User: A binder for bacterial cytidine deaminase must displace water from a surface where charged, polar and greasy groups lie side by side. Which side chains repay that cost? The binder is a nanobody, and both chains are numbered sequentially, without an antibody scheme.

Target: MTSAELIKSGQERLIESATQAINSAYAPYSQFKVGAAVLTSTGEIFAGCNVENASYGLSMCAERNAIANAIIGSAQDTITIKAIAVANSHNVSCSPCGACRQVIWEFGQNAQVIFRGNQGWQTSTIKDLLPEGFSL

Starting nanobody: DVQLVESGGGLVQPGGSLRLSCAASGDTFGIDIMGWYRQAPGKQRELVATIDIGGDIKYADSVKGRFTISRDNAKNTVYLQMNSLRPEDTAVYYCNALKNLAKYRQKLYWGQGTLVTVSS

The two are predicted to dock like this:
Amino acid sequence: MTSAELIKSGQERLIESATQAINSAYAPYSQFKVGAAVLTSTGEIFAGCNVENASYGLSMCAERNAIANAIIGSAQDTITIKAIAVANSHNVSCSPCGACRQVIWEFGQNAQVIFRGNQGWQTSTIKDLLPEGFSL
Amino acid sequence: DVQLVESGGGLVQPGGSLRLSCAASGDTFGIDIMGWYRQAPGKQRELVATIDIGGDIKYADSVKGRFTISRDNAKNTVYLQMNSLRPEDTAVYYCNALKNLAKYRQKLYWGQGTLVTVSS
Repeated sequence: MTSAELIKSGQERLIESATQAINSAYAPYSQFKVGAAVLTSTGEIFAGCNVENASYGLSMCAERNAIANAIIGSAQDTITIKAIAVANSHNVSCSPCGACRQVIWEFGQNAQVIFRGNQGWQTSTIKDLLPEGFSL
Repeated sequence: DVQLVESGGGLVQPGGSLRLSCAASGDTFGIDIMGWYRQAPGKQRELVATIDIGGDIKYADSVKGRFTISRDNAKNTVYLQMNSLRPEDTAVYYCNALKNLAKYRQKLYWGQGTLVTVSS
């Protein structure tokens, strides 16, 4: 309730932005499209989508692309991630992967992470997800 | 930048009515969605109603049939007509706006809030 209060006040809009970003995804190999939206401490929202590559290790997750957009687009020299939402085209349970968790951590050790859990939308902190929580 | 100023809050008896207004000023080009959230003491802020620039409206179930959101795009102003007010509607009401800066960039704005008290 407490840490989630701020997320709930903007959560719906962040989820919508992440969901809209799904439509831009490049996922011909898995057909699993993912969108993400980052809320910065200045109130800005930046979206990103996954970009797959035929070479397995070169695929780019939606979270990292959203953060890259935030870096380029932010009016600030540095960014602080307040929250990030992650949505997928199948509306199934999916939490950020370990690499994306580390990238989120870099810019916001107190960031809230909103994702599809087993029982609908779930909010967690990046601290709770790293290095554990992948099984969520 | 965008500033949101709410007005119209106050004390009203159960069953009464109030009309809230929220005017956006400053760099208002690109404001798409405007709406109202509320926060009762000790509770989380919750959605009340939203209206986008095209007139699409959403209401929380708890206010459907009693509250009406409307918008004057020329004035960048959103209104919330609150009828049949109940003590459970007592809260600080916050105006909110979502501005599209680019295809994949948006910014959220919040007002300072206006207090609505429903009490006999």

Reply: None of these binders has been made or assayed; every structure and outcome is computed. Each mutant carries edits to the template, the best nanobody so far. That is initially the starting sequence, which has no reliable docked position.

User: Take T50Y in CDR2 with L98Q and L108H in CDR3, where no contacts can yet be assigned. What's the effect on binding?

Reply: Negative, by prediction. The mutant also lacks a dependable pose, so contacts offer no explanation. The template stays.

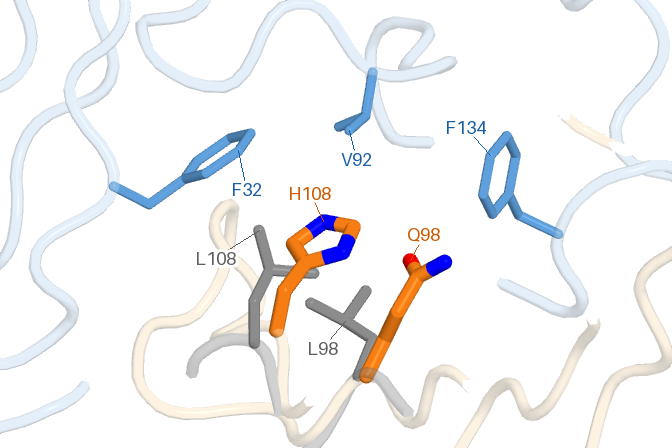
L108H and L98Q near target F32, V92 and F134, with the old binder laid onto the new pose, old side chains gray, new ones orange and target residues blue. Dashes in these pictures mark polar contacts in a single prediction; a bond that most other predictions lack is treated as absent in the text.

User: Say whether L98W with L108V, at those same CDR3 positions, raises binding.

Reply: It does, greatly, in the model, and this becomes the template. A defined pose appears: W98 lies against target helix residues G10 and R13 and strand residue I45, while V108 touches target G43 and hydrogen-bonds to it, backbone to backbone. The broad indole plausibly fills the room beside glycine, and valine suits an extended strand, though their shares can't be separated.

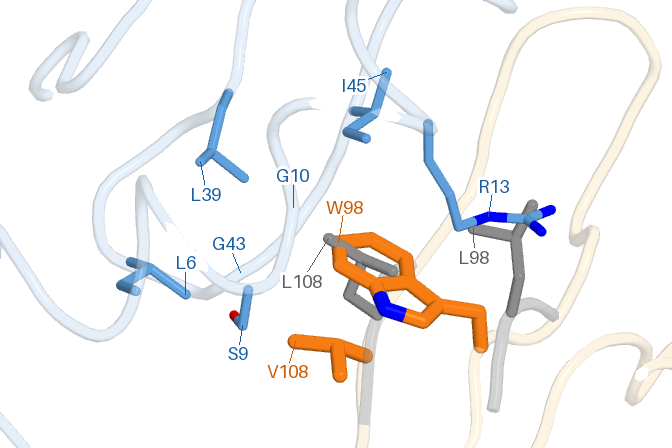
L98W and L108V with target G10, R13, G43 and I45.

User: Binder L101 grazes target E44, R105 salt-bridges E44 and contacts F46 and G73, and V108 pairs with G43. Will L101W, R105Y and V108K let the binder engage more strongly?

Reply: No, far less strongly, the prediction says. The pose becomes uncertain. Added bulk, the lost arginine or a charge at 108 could each contribute.

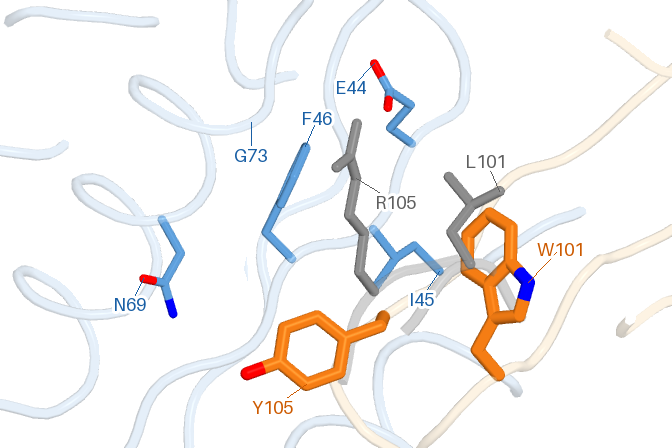
R105Y and L101W, laid onto the earlier pose, near target E44, F46 and G73.

User: Next are I33T in CDR1, W98Y and K103L. I33 rests against target R13, W98 covers G10, R13 and I45, and K103 brushes S24. What's the effect?

Reply: Strongly negative, as computed, with no trustworthy pose. Both side chains against target R13 shrink, which may leave that patch poorly covered.

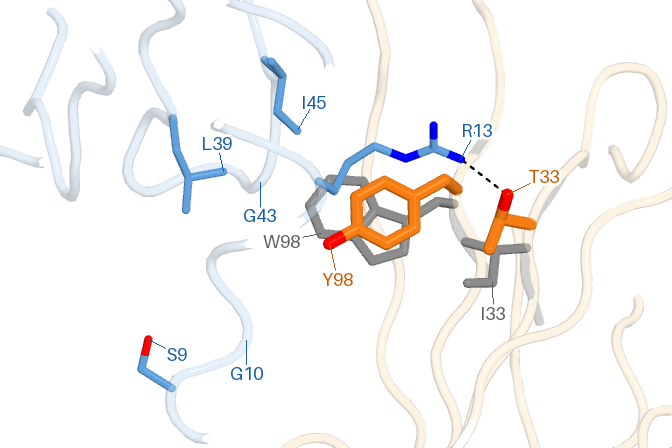
W98Y and I33T with target G10, R13 and I45.

User: Binder Y104 nestles among target Q20, A21 and A47 and hydrogen-bonds to S24 and the Q20 and A47 backbones. Do I33M, Y104H and R105M, which also alter the contacts with target R13 and E44, raise binding?

Reply: They don't; predicted binding drops sharply and docking becomes unreliable. Histidine may be too polar for the alanine patch, and methionine cannot form a salt bridge, but neither is tested alone.

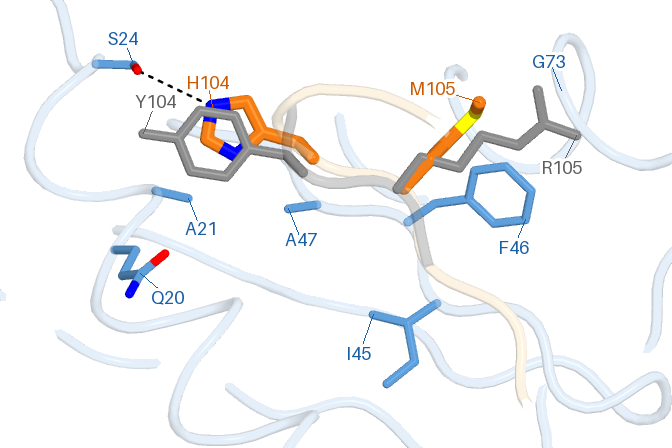
Y104H and R105M with target Q20, A21, S24, F46 and A47.

User: T50S changes a residue with no lasting target contact, and Y104F removes the hydroxyl near target Q20 and S24. Will the binder engage more strongly?

Reply: Yes, more strongly in the model, and both edits enter the template. F104 keeps the ring contacts and the backbone bond to target A47, but loses the hydrogen bonds to Q20 and S24; binder R105 also eases away from target G73. Perhaps the hydroxyl never repays the cost of shedding water, though S50, still out of contact, could act indirectly.

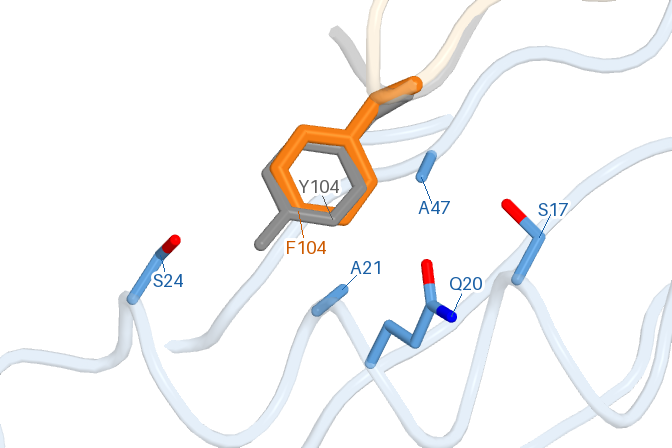
Y104F with target Q20, A21, S24 and A47.

User: Binder N100 hydrogen-bonds to target R13, while R105 touches F46 and bonds to the G73 backbone. What's the effect of N100P with R105V?

Reply: Negative, and by a wide predicted margin. No clear pose survives. Neither new side chain can hydrogen-bond, and proline may distort CDR3.

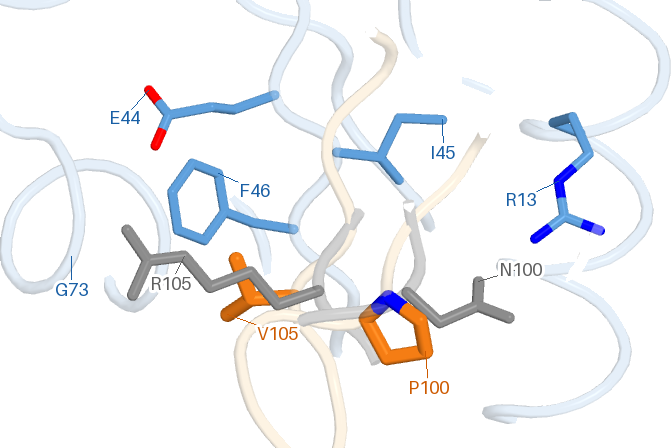
R105V and N100P with target R13, F46 and G73.

User: Binder F104 sits among target Q20, A21 and A47, and K107 lies along E44. Say whether F104L with K107E raises binding.

Reply: It doesn't; it lowers computed binding greatly, leaving the placement in doubt. A glutamate beside target E44 would probably be repelled, and leucine offers less surface than the ring.

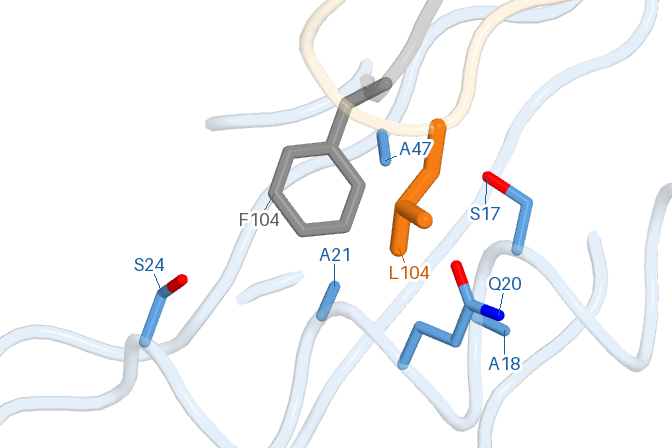
F104L, laid onto the earlier pose, with target Q20, A21 and A47.

User: Will F104L give stronger engagement when paired with N100L, which replaces a hydrogen-bond partner of target R13?

Reply: No, the expected binding is weaker. L104 keeps phenylalanine's contacts and R105 regains its contact with target G73, but L100 only skims R13. The milder loss suggests that K107E contributes to the previous mutant's large one.

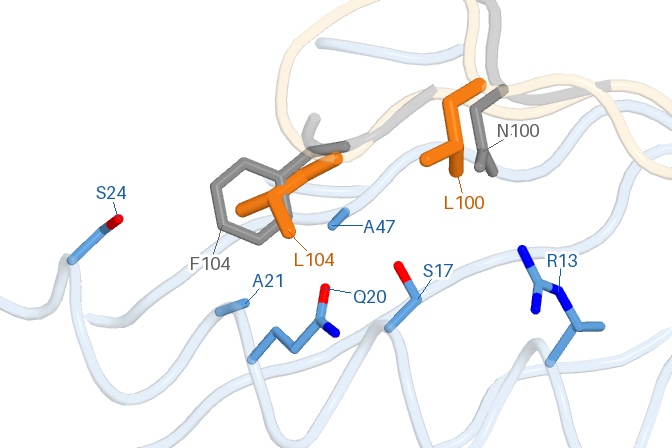
F104L and N100L with target R13, Q20, A21 and A47.

User: Consider I53N, W98L and Q106E. I53, in CDR2, has no regular contact; W98 covers target G10, R13 and I45; Q106 hydrogen-bonds to R13 and the I45 backbone. What's the effect?

Reply: Heavily negative, by prediction, and the pose is unresolved. Glutamate might be expected to suit target R13, but any benefit is apparently outweighed, possibly by losing the indole.

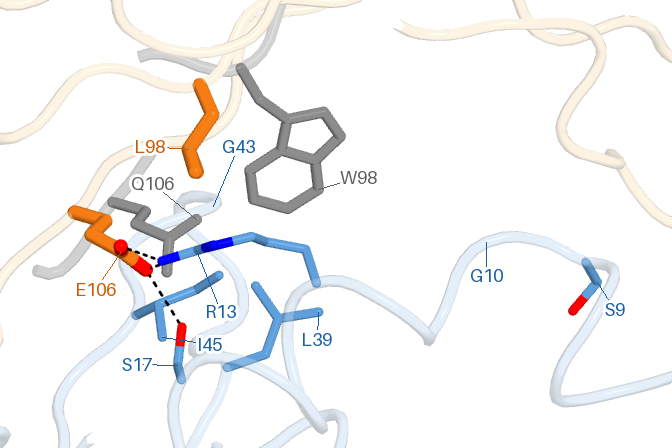
Q106E and W98L with target G10, R13 and I45.

User: W98L and V108L restore the starting leucines, replacing the residues over target G10 and G43. Does that raise binding?

Reply: It doesn't; modelled binding falls steeply and the binder shifts. L98 hardly reaches target R13 and I45, while L108 keeps its backbone bond to G43 but leans onto I45. Binder D32 loses its salt bridge to target R13, and framework Y37 and R45 leave target S9 and M1, although framework L47 finds target I7. The tryptophan and valine together seem to seat the wider interface.

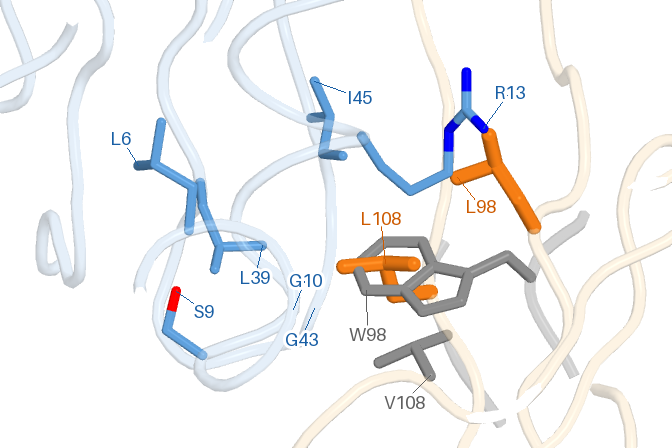
W98L and V108L with target G10, R13, G43 and I45.

User: Binder D32, in CDR1, salt-bridges target R13, and R105 contacts F46 and G73. Will D32N and R105K let the binder engage more strongly?

Reply: No, much less strongly, as computed. K105 keeps arginine's contacts and salt-bridges target E44, but N32 scarcely meets R13. Binder N100 also loses its bond to target R13, and F104 slips from target Q20. Neutralizing position 32 is the likelier cause.

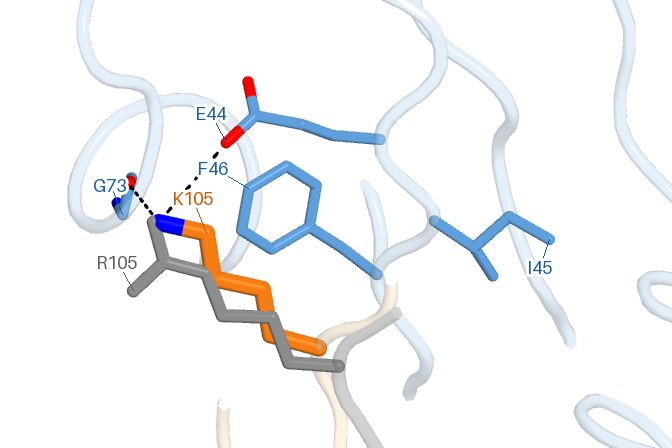
R105K with target E44, F46 and G73.

User: What's the effect of R105Q with V108F, replacing the residues against target F46 and G43?

Reply: Very negative in the prediction, with no credible pose. Phenylalanine may crowd the backbone pairing at target G43, though the shorter, neutral glutamine could also matter.

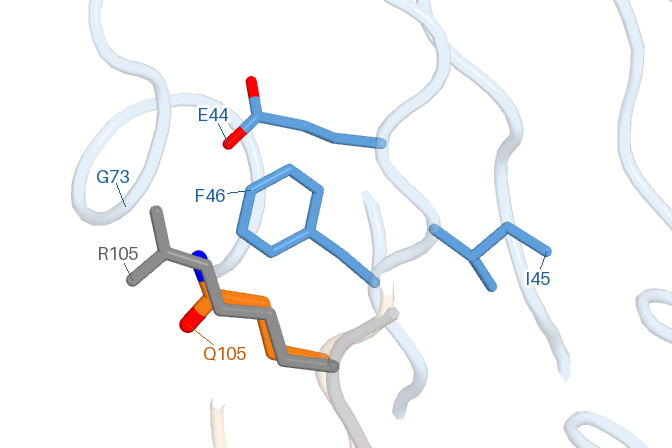
R105Q with target E44, F46 and G73.

User: Binder D32 and N100 both bond to target R13. Say whether D32N with N100P raises binding.

Reply: It doesn't; it lowers predicted binding substantially. N32 is left with a glancing contact, P100 has no stable one, and F104 again leaves target Q20. Both D32N mutants lose the salt bridge, suggesting that an amide can't replace this charge.

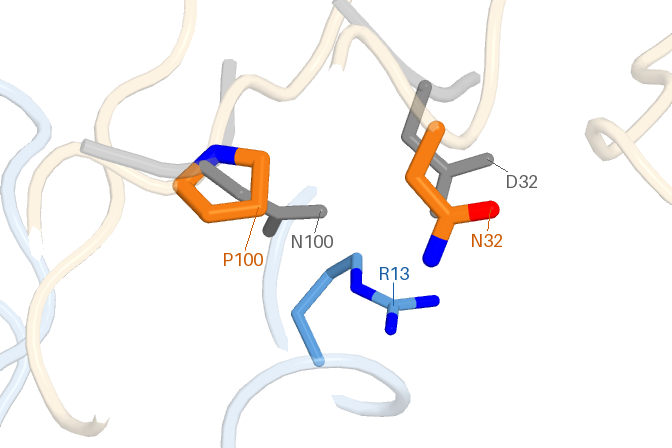
D32N and N100P with target R13.

User: Binder F104 touches target Q20, A21 and A47, R105 touches F46 and G73, and K107 touches E44. Will F104Y, R105Y and K107L strengthen engagement?

Reply: No, computed engagement is far weaker, and the pose is indeterminate. Removing both positive charges near target E44 may be costly, as may the returning hydroxyl.

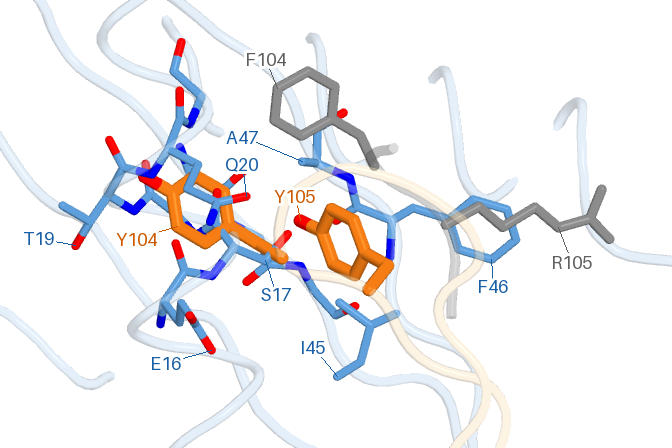
F104Y and R105Y, laid onto the earlier pose, with target Q20, A21, F46 and A47.

User: Now I33E, D56E and R105Y. I33 lies against target R13, D56 in CDR2 has no persistent contact, and R105 meets F46 and G73. What's the effect?

Reply: Positive, by prediction, and all three edits join the template. E33 salt-bridges target R13 alongside D32. Y105 lies against target E44 and F46 and hydrogen-bonds to E44, while E56 stays out of contact. The added charge pairing is a plausible driver, but isn't isolated. Tyrosine evidently can fit at 105, so its earlier losses may reflect the accompanying edits, including the changed charges at 107 or 108.

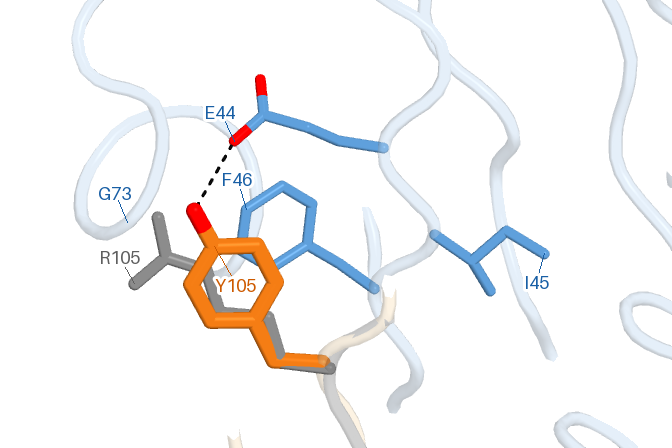
R105Y with target E44, F46 and G73.

User: Binder D32 pairs with target R13, and V108 with the G43 backbone. Do D32G and V108P raise binding?

Reply: They don't; modelled binding declines. G32 loses touch with the target. P108 contacts target G43 and E44 but has no backbone NH, and the hydrogen bond disappears. W98 leaves target G10, and F104 trades target Q20 and A21 for N69. New bonds from binder K103 and Q106 to target S24 and S17 apparently don't compensate.

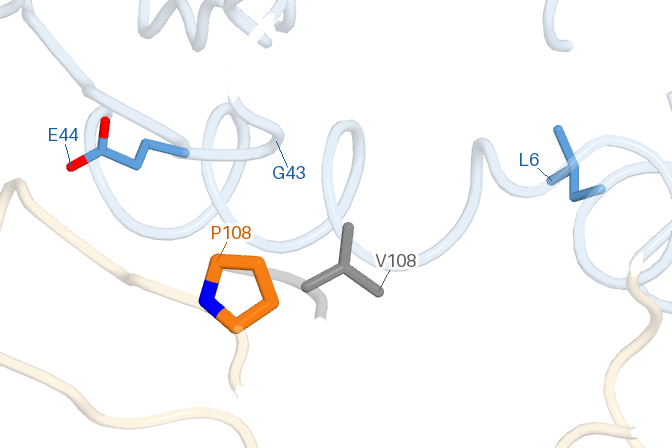
V108P with target G43 and E44.

User: Binder E33 salt-bridges target R13, and F104 rests among Q20, A21 and A47. Will E33Y and F104Y let the binder engage more strongly?

Reply: No, far less strongly in the model. Y33 lies against target R13 and hydrogen-bonds to E16, and Y104 bonds to S24. The binder shifts, with framework Y37, Q44 and R45 leaving target S9, E5 and M1 as framework contacts move to target I7, K8 and G10. The new hydrogen bonds seem a poor exchange for the salt bridge and the earlier seating.

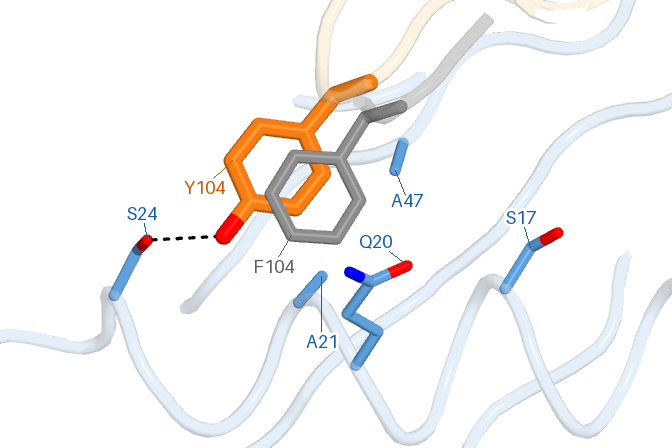
F104Y with target Q20, A21, S24 and A47.

User: Which design is best overall?

Reply: The template carrying I33E, T50S, D56E, L98W, Y104F, R105Y and L108V. Its predicted binding is far better than the start's, although confidence in the interface is only moderate.

Final nanobody: DVQLVESGGGLVQPGGSLRLSCAASGDTFGIDEMGWYRQAPGKQRELVASIDIGGEIKYADSVKGRFTISRDNAKNTVYLQMNSLRPEDTAVYYCNAWKNLAKFYQKVYWGQGTLVTVSS

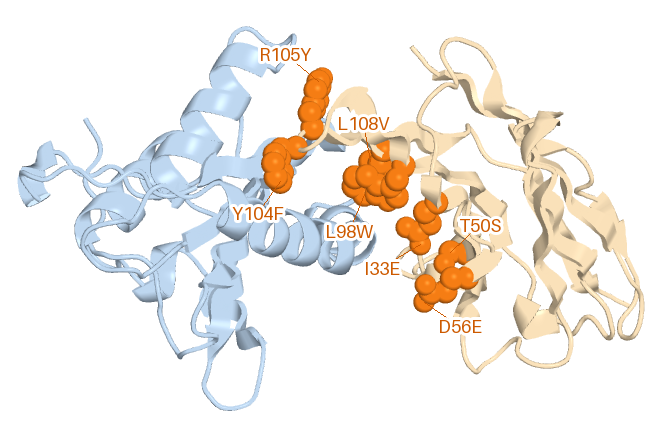
The whole final complex, with the target pale blue, the binder pale orange and side chains that differ from the start as orange spheres.

User: What does this target want from a binder?

Reply: The predictions favor surrounding target R13 with acids at binder 32 and 33, glutamine at 106 and tryptophan at 98, which also covers target G10 and I45. They favor a CDR3 that runs along the target's strand, with binder 104, 106 and 108 bonding to the backbones of target A47, I45 and G43. That stretch suits phenylalanine at 104, tyrosine at 105 and lysine at 107 beside target E44, and compact valine at 108. Around this core, framework Y37, Q44, R45 and W110 meet target M1, E5 and S9, and binder K58 salt-bridges target E12.

The predictions disfavor neutralizing 32, shrinking 98, replacing N100 with proline or leucine, an acid at 107, and bulk or proline at 108. Every mutant combines edits, so these preferences are inferences about individual positions.